The target was a cupin type-2 domain-containing protein from Halolactibacillus. Its binding site spread over β-strands and neighbouring loops, mixing aromatic and aliphatic side chains with amides and acids.

Target sequence: MYPFNRLPRQNSVPYVTNIDTLTQQNNAYRRVIWTGDELQLVVMSIPPMGDIPLERHDAEDQFIRVEQGQAWAIVGPNEQQLNQQWILEEDDVLLIPKGYAHYIKNLNNAPLKLYTLYAPPHHPPHVIEQLPS

The starting design was a helical minibinder of 94 residues: MLSERERELIEFLRERVEISDEELIEEATNYVRSIGGSEEDVEEIYRLAKEAGEHEVIVEELEKRLKGFARAPENVRRRIVAAFRPLLFMALAQ

The predicted pose of the binder on its target:
């Protein structure tokens, strides 16, 4: 059995990983894994009672999938009107159109592990944020 | 009991979140109905959990009050418990 959780050596080349293993083994708050022209893969580990602060992406759609834990997601058409909410469990997906504001909270005492895709790319390639800002 | 950072976050959310306690209760009620629960069950469990400040009370009260909860698959149990967490968290904003 060879590991599917190897990090890519370079962006914009083909890359294979087991996303479940990679996401669950990641302990960084945010780690950009792979950046192409039209798609970016990022894994996150949100500490107990931590969050992804309220944000809005004007240029990117975003896909979020929970691999471990539970995420409280709050969404709205703008940062002043957050009018929808869900609890995301393992294997649940949230799709956020560009322009929508969103806030993600980990209300548990264990880390929340998720991965996200931005289309097009949002973060600089190779960013690693060990802790929340 | 609340840190300054926690108070600031809760106030920040209160200013922007247009989801009422009634809506959060209704959402939690939708989950408990699948196991024989009612809005009155949700309100009482919420009241007790709020007084205790702990999620363990939610599980204990669900097990005591709703036989369907004890019999439910683990994934259903998790979703039901999780539905109460936002309600408890937002209560600290009051």
């Amino acid at each position: 059995m060879y590991p599917f959780n190897r990090l890519p050596r370079q962006n914009s080349v083909p890359y294979v990983t087991n996303i479940d293993t990679l996401t669950q083994q990641n302990n960084a708050y945010r780690r950009v894994i792979w950046t192409g022209d039209e798609l970016q893969l990022v894994v996150m580990s949100i500490p107990p009672m931590g969050d992804i602060p309220l944000e809005r992406h004007d240029a990117e759609d975003q896909f979020i999938r929970v691999e471990q834990g539970q995420a409280w997601a709050i969404v709205g058409p703008n940062e002043q009107q957050l009018n929808q909410q869900w609890i995301l469990e393992e294997d649940d997906v949230l799709l956020i159109p560009k322009g929508y504001a969103h806030y993600i909270k980990n209300l548990n005492n264990a880390p929340l592990k998720l991965y996200t895709l931005y289309a097009p790319p949002h973060h600089p390639p190779h960013v690693i944020e060990q802790l929340p800002s | 009991m609340l840190s300054e950072r926690e108070r600031e976050l809760i106030e920040f959310l209160r200013e922007r979140v247009e989801i009422s306690d009634e809506e959060l209760i209704e959402e939690a009620t939708n989950y408990v109905r699948s196991i024989g629960g009612s809005e009155e069950d949700v309100e009482e469990i919420y009241r007790l959990a709020k007084e205790a400040g702990e999620h363990e009370v939610i599980v204990e009260e669900l097990e005591k009050r709703l036989k369907g909860f004890a019999r439910a698959p683990e994934n259903v149990r998790r979703r039901i418990v999780a539905a109460f967490r936002p309600l408890l968290f937002m209560a600290l904003a009051q």

All structures and binding outcomes here came from prediction, not experiment. Each candidate mutated the working design, meaning the best binder so far, and was compared with it.

The first candidate changed proline 86 to leucine in helix 6, where the proline lay against target Trp72, Ile87 and Leu107. Per the model, this probably impaired recognition. No reliable pose emerged, so a poor fit for the larger side chain was only a guess.

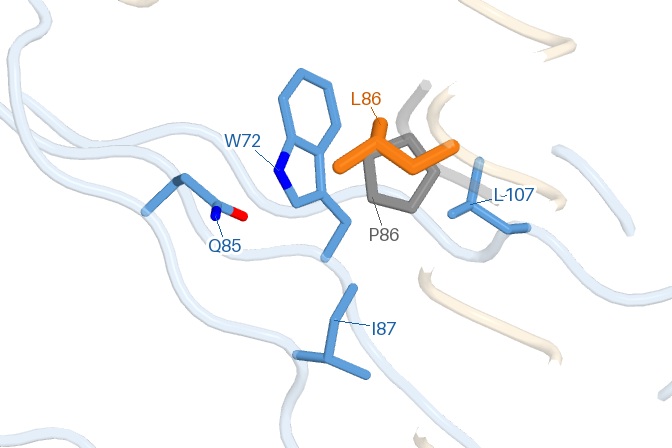
Proline 86 (gray, old) to leucine (orange, new), with target Trp72, Ile87 and Leu107 (blue). The close-ups each come from a single predicted structure, whose polar contacts are dashed; the description keeps to bonds found in a majority of the models.

Arginine 16 to glutamine altered a helix 1 residue that touched target Gln80 and Leu82 and shared a backbone hydrogen bond with the latter. Binding was expected to be far weaker than the working design's. The binder could not be placed confidently, perhaps because arginine's long side chain had steadied it against that target loop.

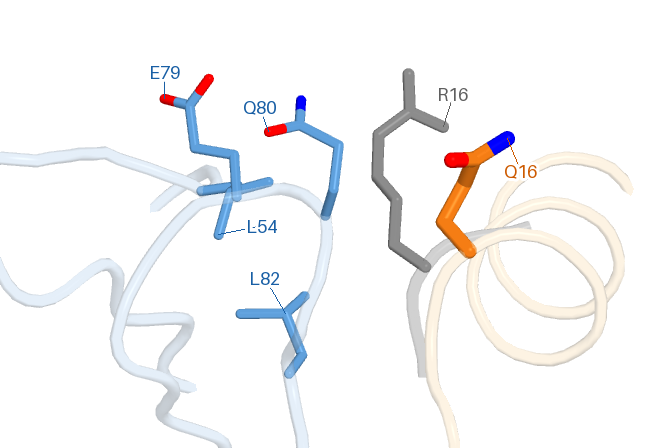
Arginine 16 to glutamine, with target Gln80 and Leu82.

Isoleucine 19, in a binder loop, rested on target Asn83, Gln84 and Gln85. After mutation to asparagine, the binder showed a predicted loss in affinity. Binder Leu13 gained target Trp72 and Ile74, but the asparagine found no lasting partner, suggesting that even this polar stretch favored nonpolar packing.

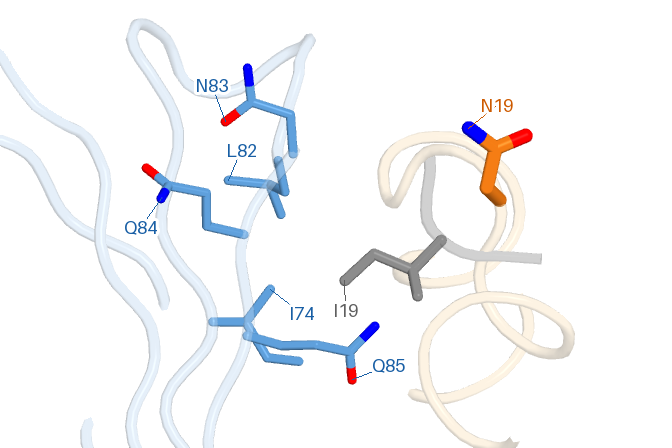
Isoleucine 19 to asparagine, with target Asn83, Gln84 and Gln85.

Neighbouring glutamate 18 touched target Gln81 and Asn83 and hydrogen-bonded to Leu82, backbone to backbone. For glutamate 18 to isoleucine, the model expected binding to hold. All those contacts persisted, as suited a position working mainly through its backbone. The working design kept glutamate.

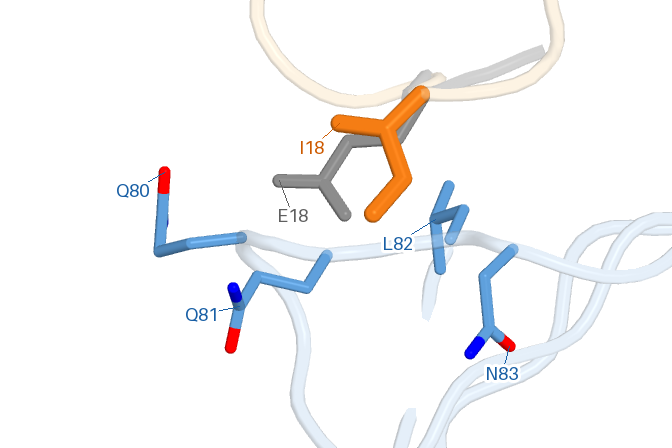
Glutamate 18 to isoleucine, with target Gln81, Leu82 and Asn83.

The next candidate paired glutamate 18 to asparagine with methionine 90 to alanine, replacing a helix 6 contact with target Trp72. Per the model, recognition probably suffered. Binder Asn18 kept only its backbone bond, Ala90 made no steady contact, and helix 1 rearranged its packing. Uncovering the tryptophan may have hurt, but neither mutation was tested alone.

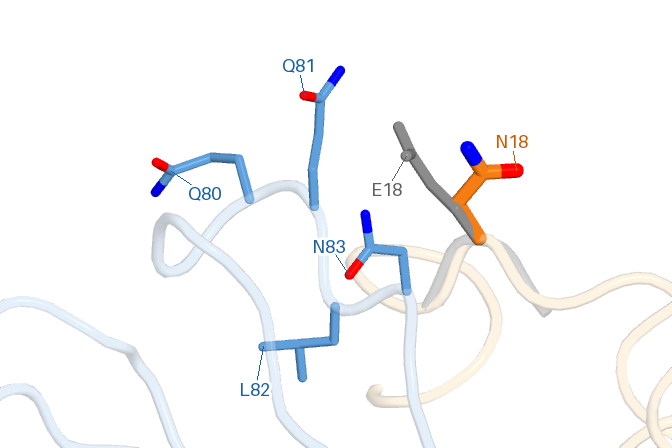
Glutamate 18 to asparagine, with target Gln81, Leu82 and Asn83.

Arginine 16 to asparagine revisited the contact with target Gln80 and Leu82. For this variant, expected binding was weaker than the working design's. No dependable pose resulted; as with glutamine, a shorter, neutral amide seemed a poor substitute.

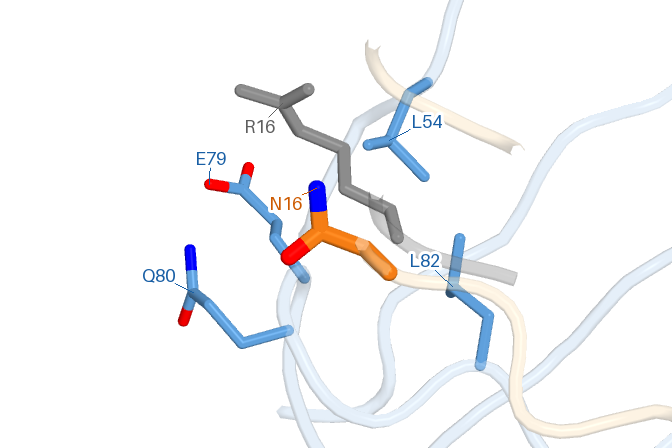
Arginine 16 to asparagine, with target Gln80 and Leu82.

Arginine 16 to alanine cut the same side chain to a methyl group. Afterward, the binder showed a loss in computed affinity. The backbone bond to target Leu82 survived while packing against Gln80 and Leu82 vanished, implying that the side chain made its own contribution.

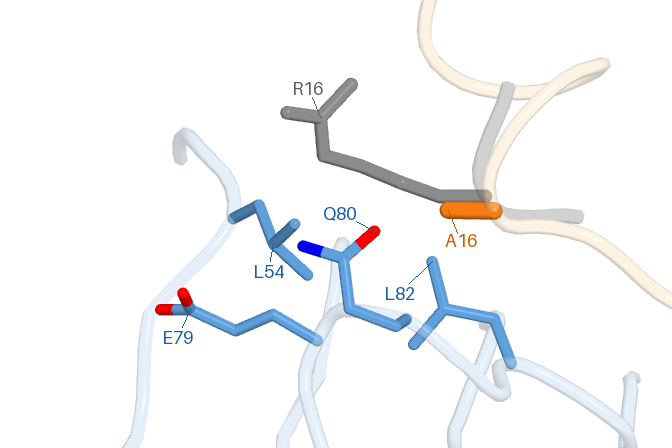
Arginine 16 to alanine, with target Gln80 and Leu82.

Arginine 79, in helix 6, leaned on target Glu89 and formed a salt bridge with Asp92. For arginine 79 to threonine, the model expected binding to fall. Threonine retained target Glu89 and hydrogen-bonded to Gln70, while binder Val17 lost target Ile74. Removing a positive charge beside an acidic patch was the likely cost.

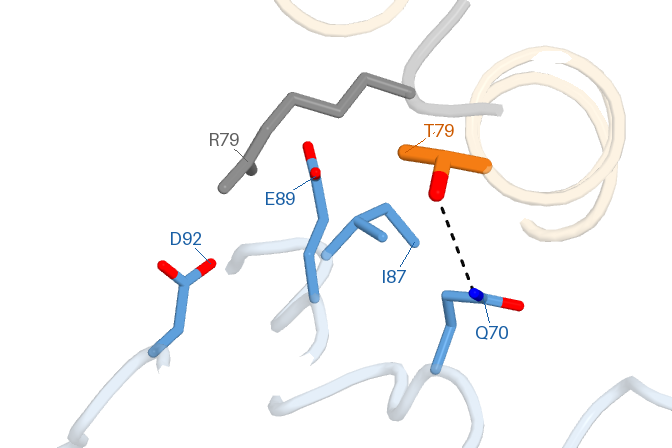
Arginine 79 to threonine, with target Gln70, Glu89 and Asp92.

Arginine 85 to lysine changed a helix 6 residue that touched target Leu107 and hydrogen-bonded to Asn108. Per the model, it probably enhanced recognition, and it joined the working design. Lysine kept the charge and the same contacts, which left the gain unexplained.

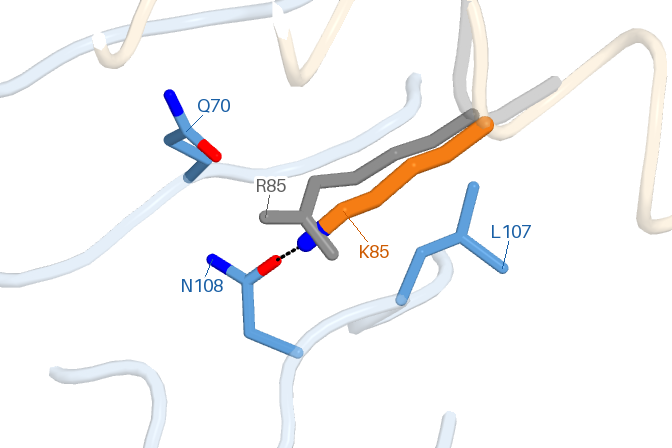
Arginine 85 to lysine, with target Leu107 and Asn108.

Arginine 78 to methionine came with arginine 79 to tyrosine. The former arginine's backbone had bonded to target Gln70, and the latter had engaged target Glu89 and Asp92. Binding was expected to be far weaker than the working design's. No trustworthy pose appeared, possibly because two positive charges had gone from beside the acidic patch.

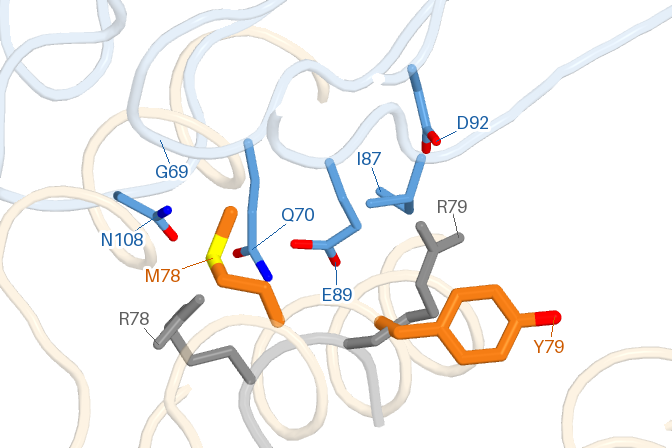
Arginine 78 to methionine and arginine 79 to tyrosine, laid onto the earlier pose, with target Gln70, Glu89 and Asp92.

Valine 17 to aspartate altered a loop residue lying on target Ile74 and Leu82, while arginine 79 to isoleucine replaced the partner of target Asp92. After both, the binder showed a large predicted loss in affinity. Its placement was uncertain. An acid facing nonpolar residues and a nonpolar residue facing acids were both plausible causes.

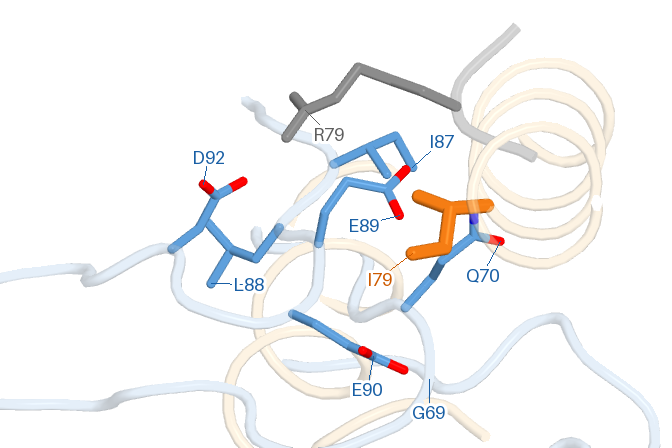
Arginine 79 to isoleucine, laid onto the earlier pose, with target Glu89, Glu90 and Asp92.

Glutamate 18 now touched target Gln81 and kept its backbone bond to Leu82. For glutamate 18 to leucine, the model expected binding to stay level. Leucine preserved both and added target Asn83, again suggesting a tolerant position, but was not carried forward.

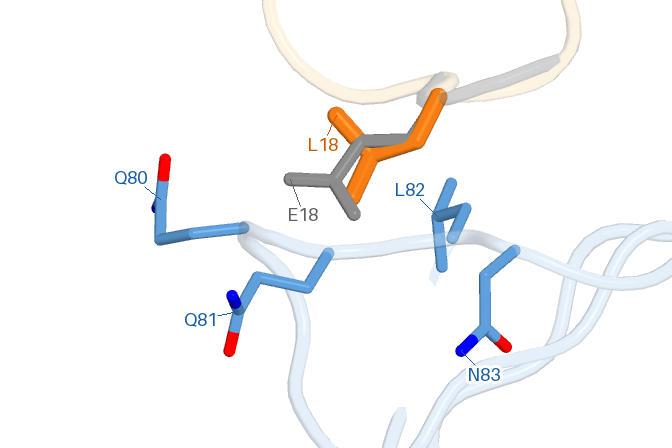
Glutamate 18 to leucine, with target Gln81, Leu82 and Asn83.

Arginine 79 to lysine returned to the residue facing target Glu89 and Asp92. Per the model, recognition probably improved, and the working design took this mutation too. Lysine touched target Glu89 without the salt bridge to Asp92. Set beside threonine, this suggested that positive charge mattered more than that particular pairing.

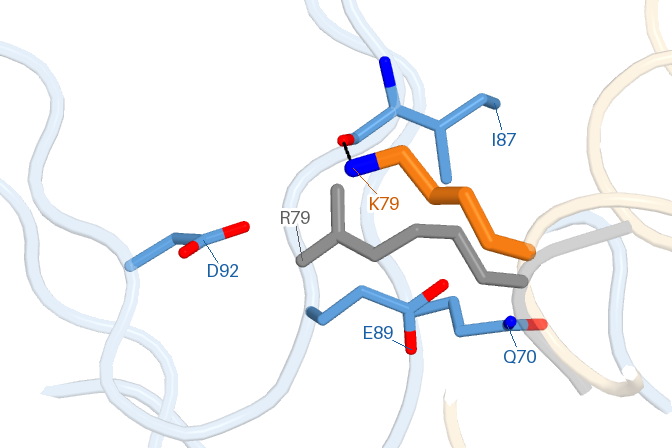
Arginine 79 to lysine, with target Glu89 and Asp92.

Proline 86 to leucine and methionine 90 to phenylalanine enlarged two residues resting on target Trp72. Expected binding was far weaker than the working design's. Both still reached the tryptophan, but Leu86 lacked proline's contacts with target Ile87 and Leu107. Binder Leu24, Lys85 and Phe89 also lost packing, although binder Arg78 gained a salt bridge to target Glu89. Crowding seemed likely.

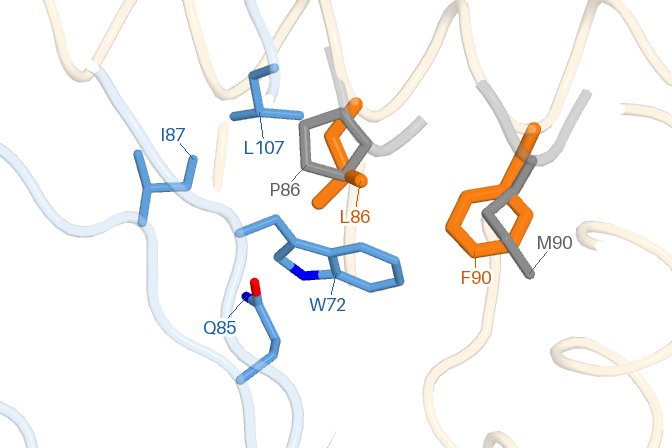
Proline 86 to leucine and methionine 90 to phenylalanine, with target Trp72, Ile87 and Leu107.

Leucine 13 to tyrosine, at a helix 1 contact with target Tyr103, was combined with proline 86 to leucine beside target Trp72. Afterward, modelled affinity dropped steeply. No convincing pose formed. Leucine 86 had been unfavorable alone, so tyrosine's share remained unknown.

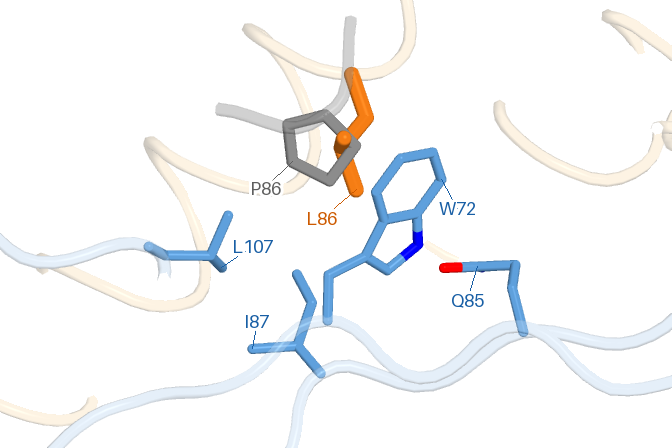
Proline 86 to leucine, with target Trp72, Ile87 and Leu107.

Arginine 16 to valine accompanied valine 17 to tyrosine. Both original residues touched target Leu82, and the valine also met Ile74. The model expected binding to fall sharply. Binder Val16 kept the backbone bond and touched target Gln80 and Leu82, while Tyr17 traded target Leu82 for Trp72. Either the ring's bulk or the missing arginine could have been responsible.

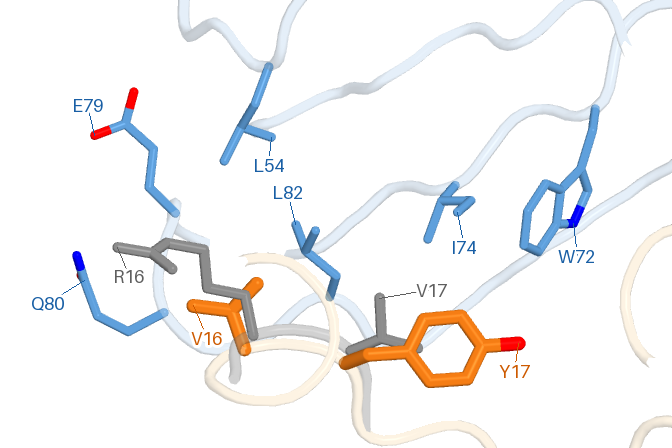
Arginine 16 to valine and valine 17 to tyrosine, with target Trp72, Ile74 and Leu82.

Arginine 78 to glutamine came with alanine 82 to glycine, both in helix 6. The arginine's backbone had bonded to target Gln70, and the alanine had grazed target Gln70 and Ile87. Per the model, the pair probably enhanced recognition greatly, and both entered the working design. The new residues only brushed target Gln70 and Asn108, with glycine also near Leu107. Elsewhere, binder Phe12 gained target Leu82 and Tyr103, binder Leu13 moved from target Tyr103 to Trp72, and the loop let go of target Gln81 and Gln84. Smaller side chains may have let the binder settle differently, though neither mutation could be credited alone.

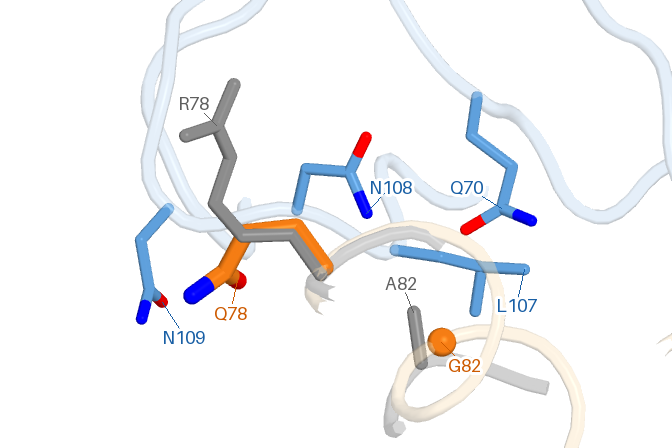
Arginine 78 to glutamine and alanine 82 to glycine, the old binder laid onto the new pose, with target Gln70, Leu107 and Asn108.

Another candidate combined glutamine 78 to arginine, near target Gln70 and Asn108, with proline 86 to valine, against target Trp72 and Leu107. Binding was expected to be far weaker than the working design's. Arginine bonded to target Gln70 and Glu89, and valine touched target Trp72, Ile87 and Leu107. Yet the pose shifted and binder Phe12 and Leu13 lost their recent gains, which may have outweighed the added contacts.

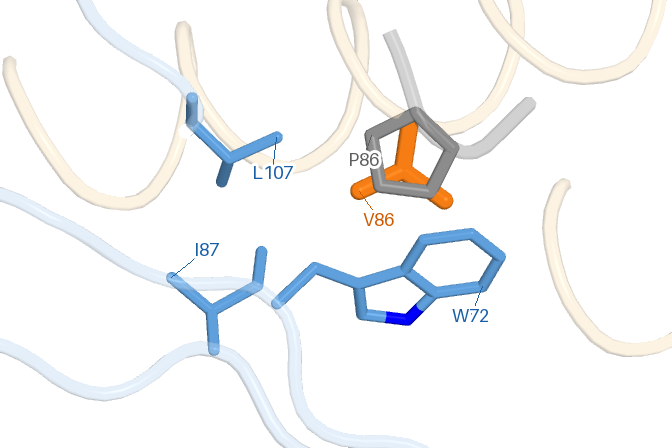
Proline 86 to valine, with target Trp72, Ile87 and Leu107.

The best design overall carried arginine 78 to glutamine, arginine 79 to lysine, alanine 82 to glycine and arginine 85 to lysine. Its interface was confidently modelled, and its predicted binding far exceeded the starting design's.

Final sequence: MLSERERELIEFLRERVEISDEELIEEATNYVRSIGGSEEDVEEIYRLAKEAGEHEVIVEELEKRLKGFARAPENVRQKIVGAFKPLLFMALAQ

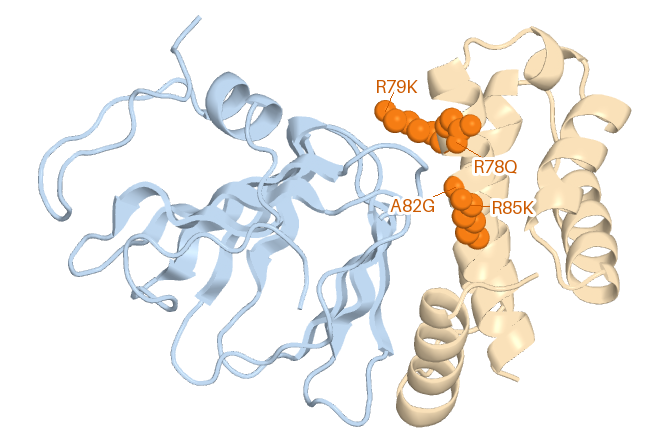
The final complex, with the target pale blue, the binder pale orange and the mutated side chains as orange spheres.

The predictions favored a binder that surrounded target Trp72 with nonpolar Leu13, Pro86, Phe89 and Met90, and laid Phe12 across target Leu54, Leu82 and Tyr103. Around the backbone bonds to target Leu82, they favored a long arginine at binder position 16, a compact valine at 17 and a nonpolar isoleucine at 19, while 18 accepted glutamate, isoleucine or leucine. In helix 6, they preferred lysine at 79, which ended up salt-bridged to target Glu90, lysine at 85 against target Met49 and Leu107, and Gln78 together with Gly82. They argued against shortening binder Arg16, removing the charge at 79, putting polar residues at 17 or 19, and replacing Pro86, although the evidence at 17 and 90 came only from paired mutations.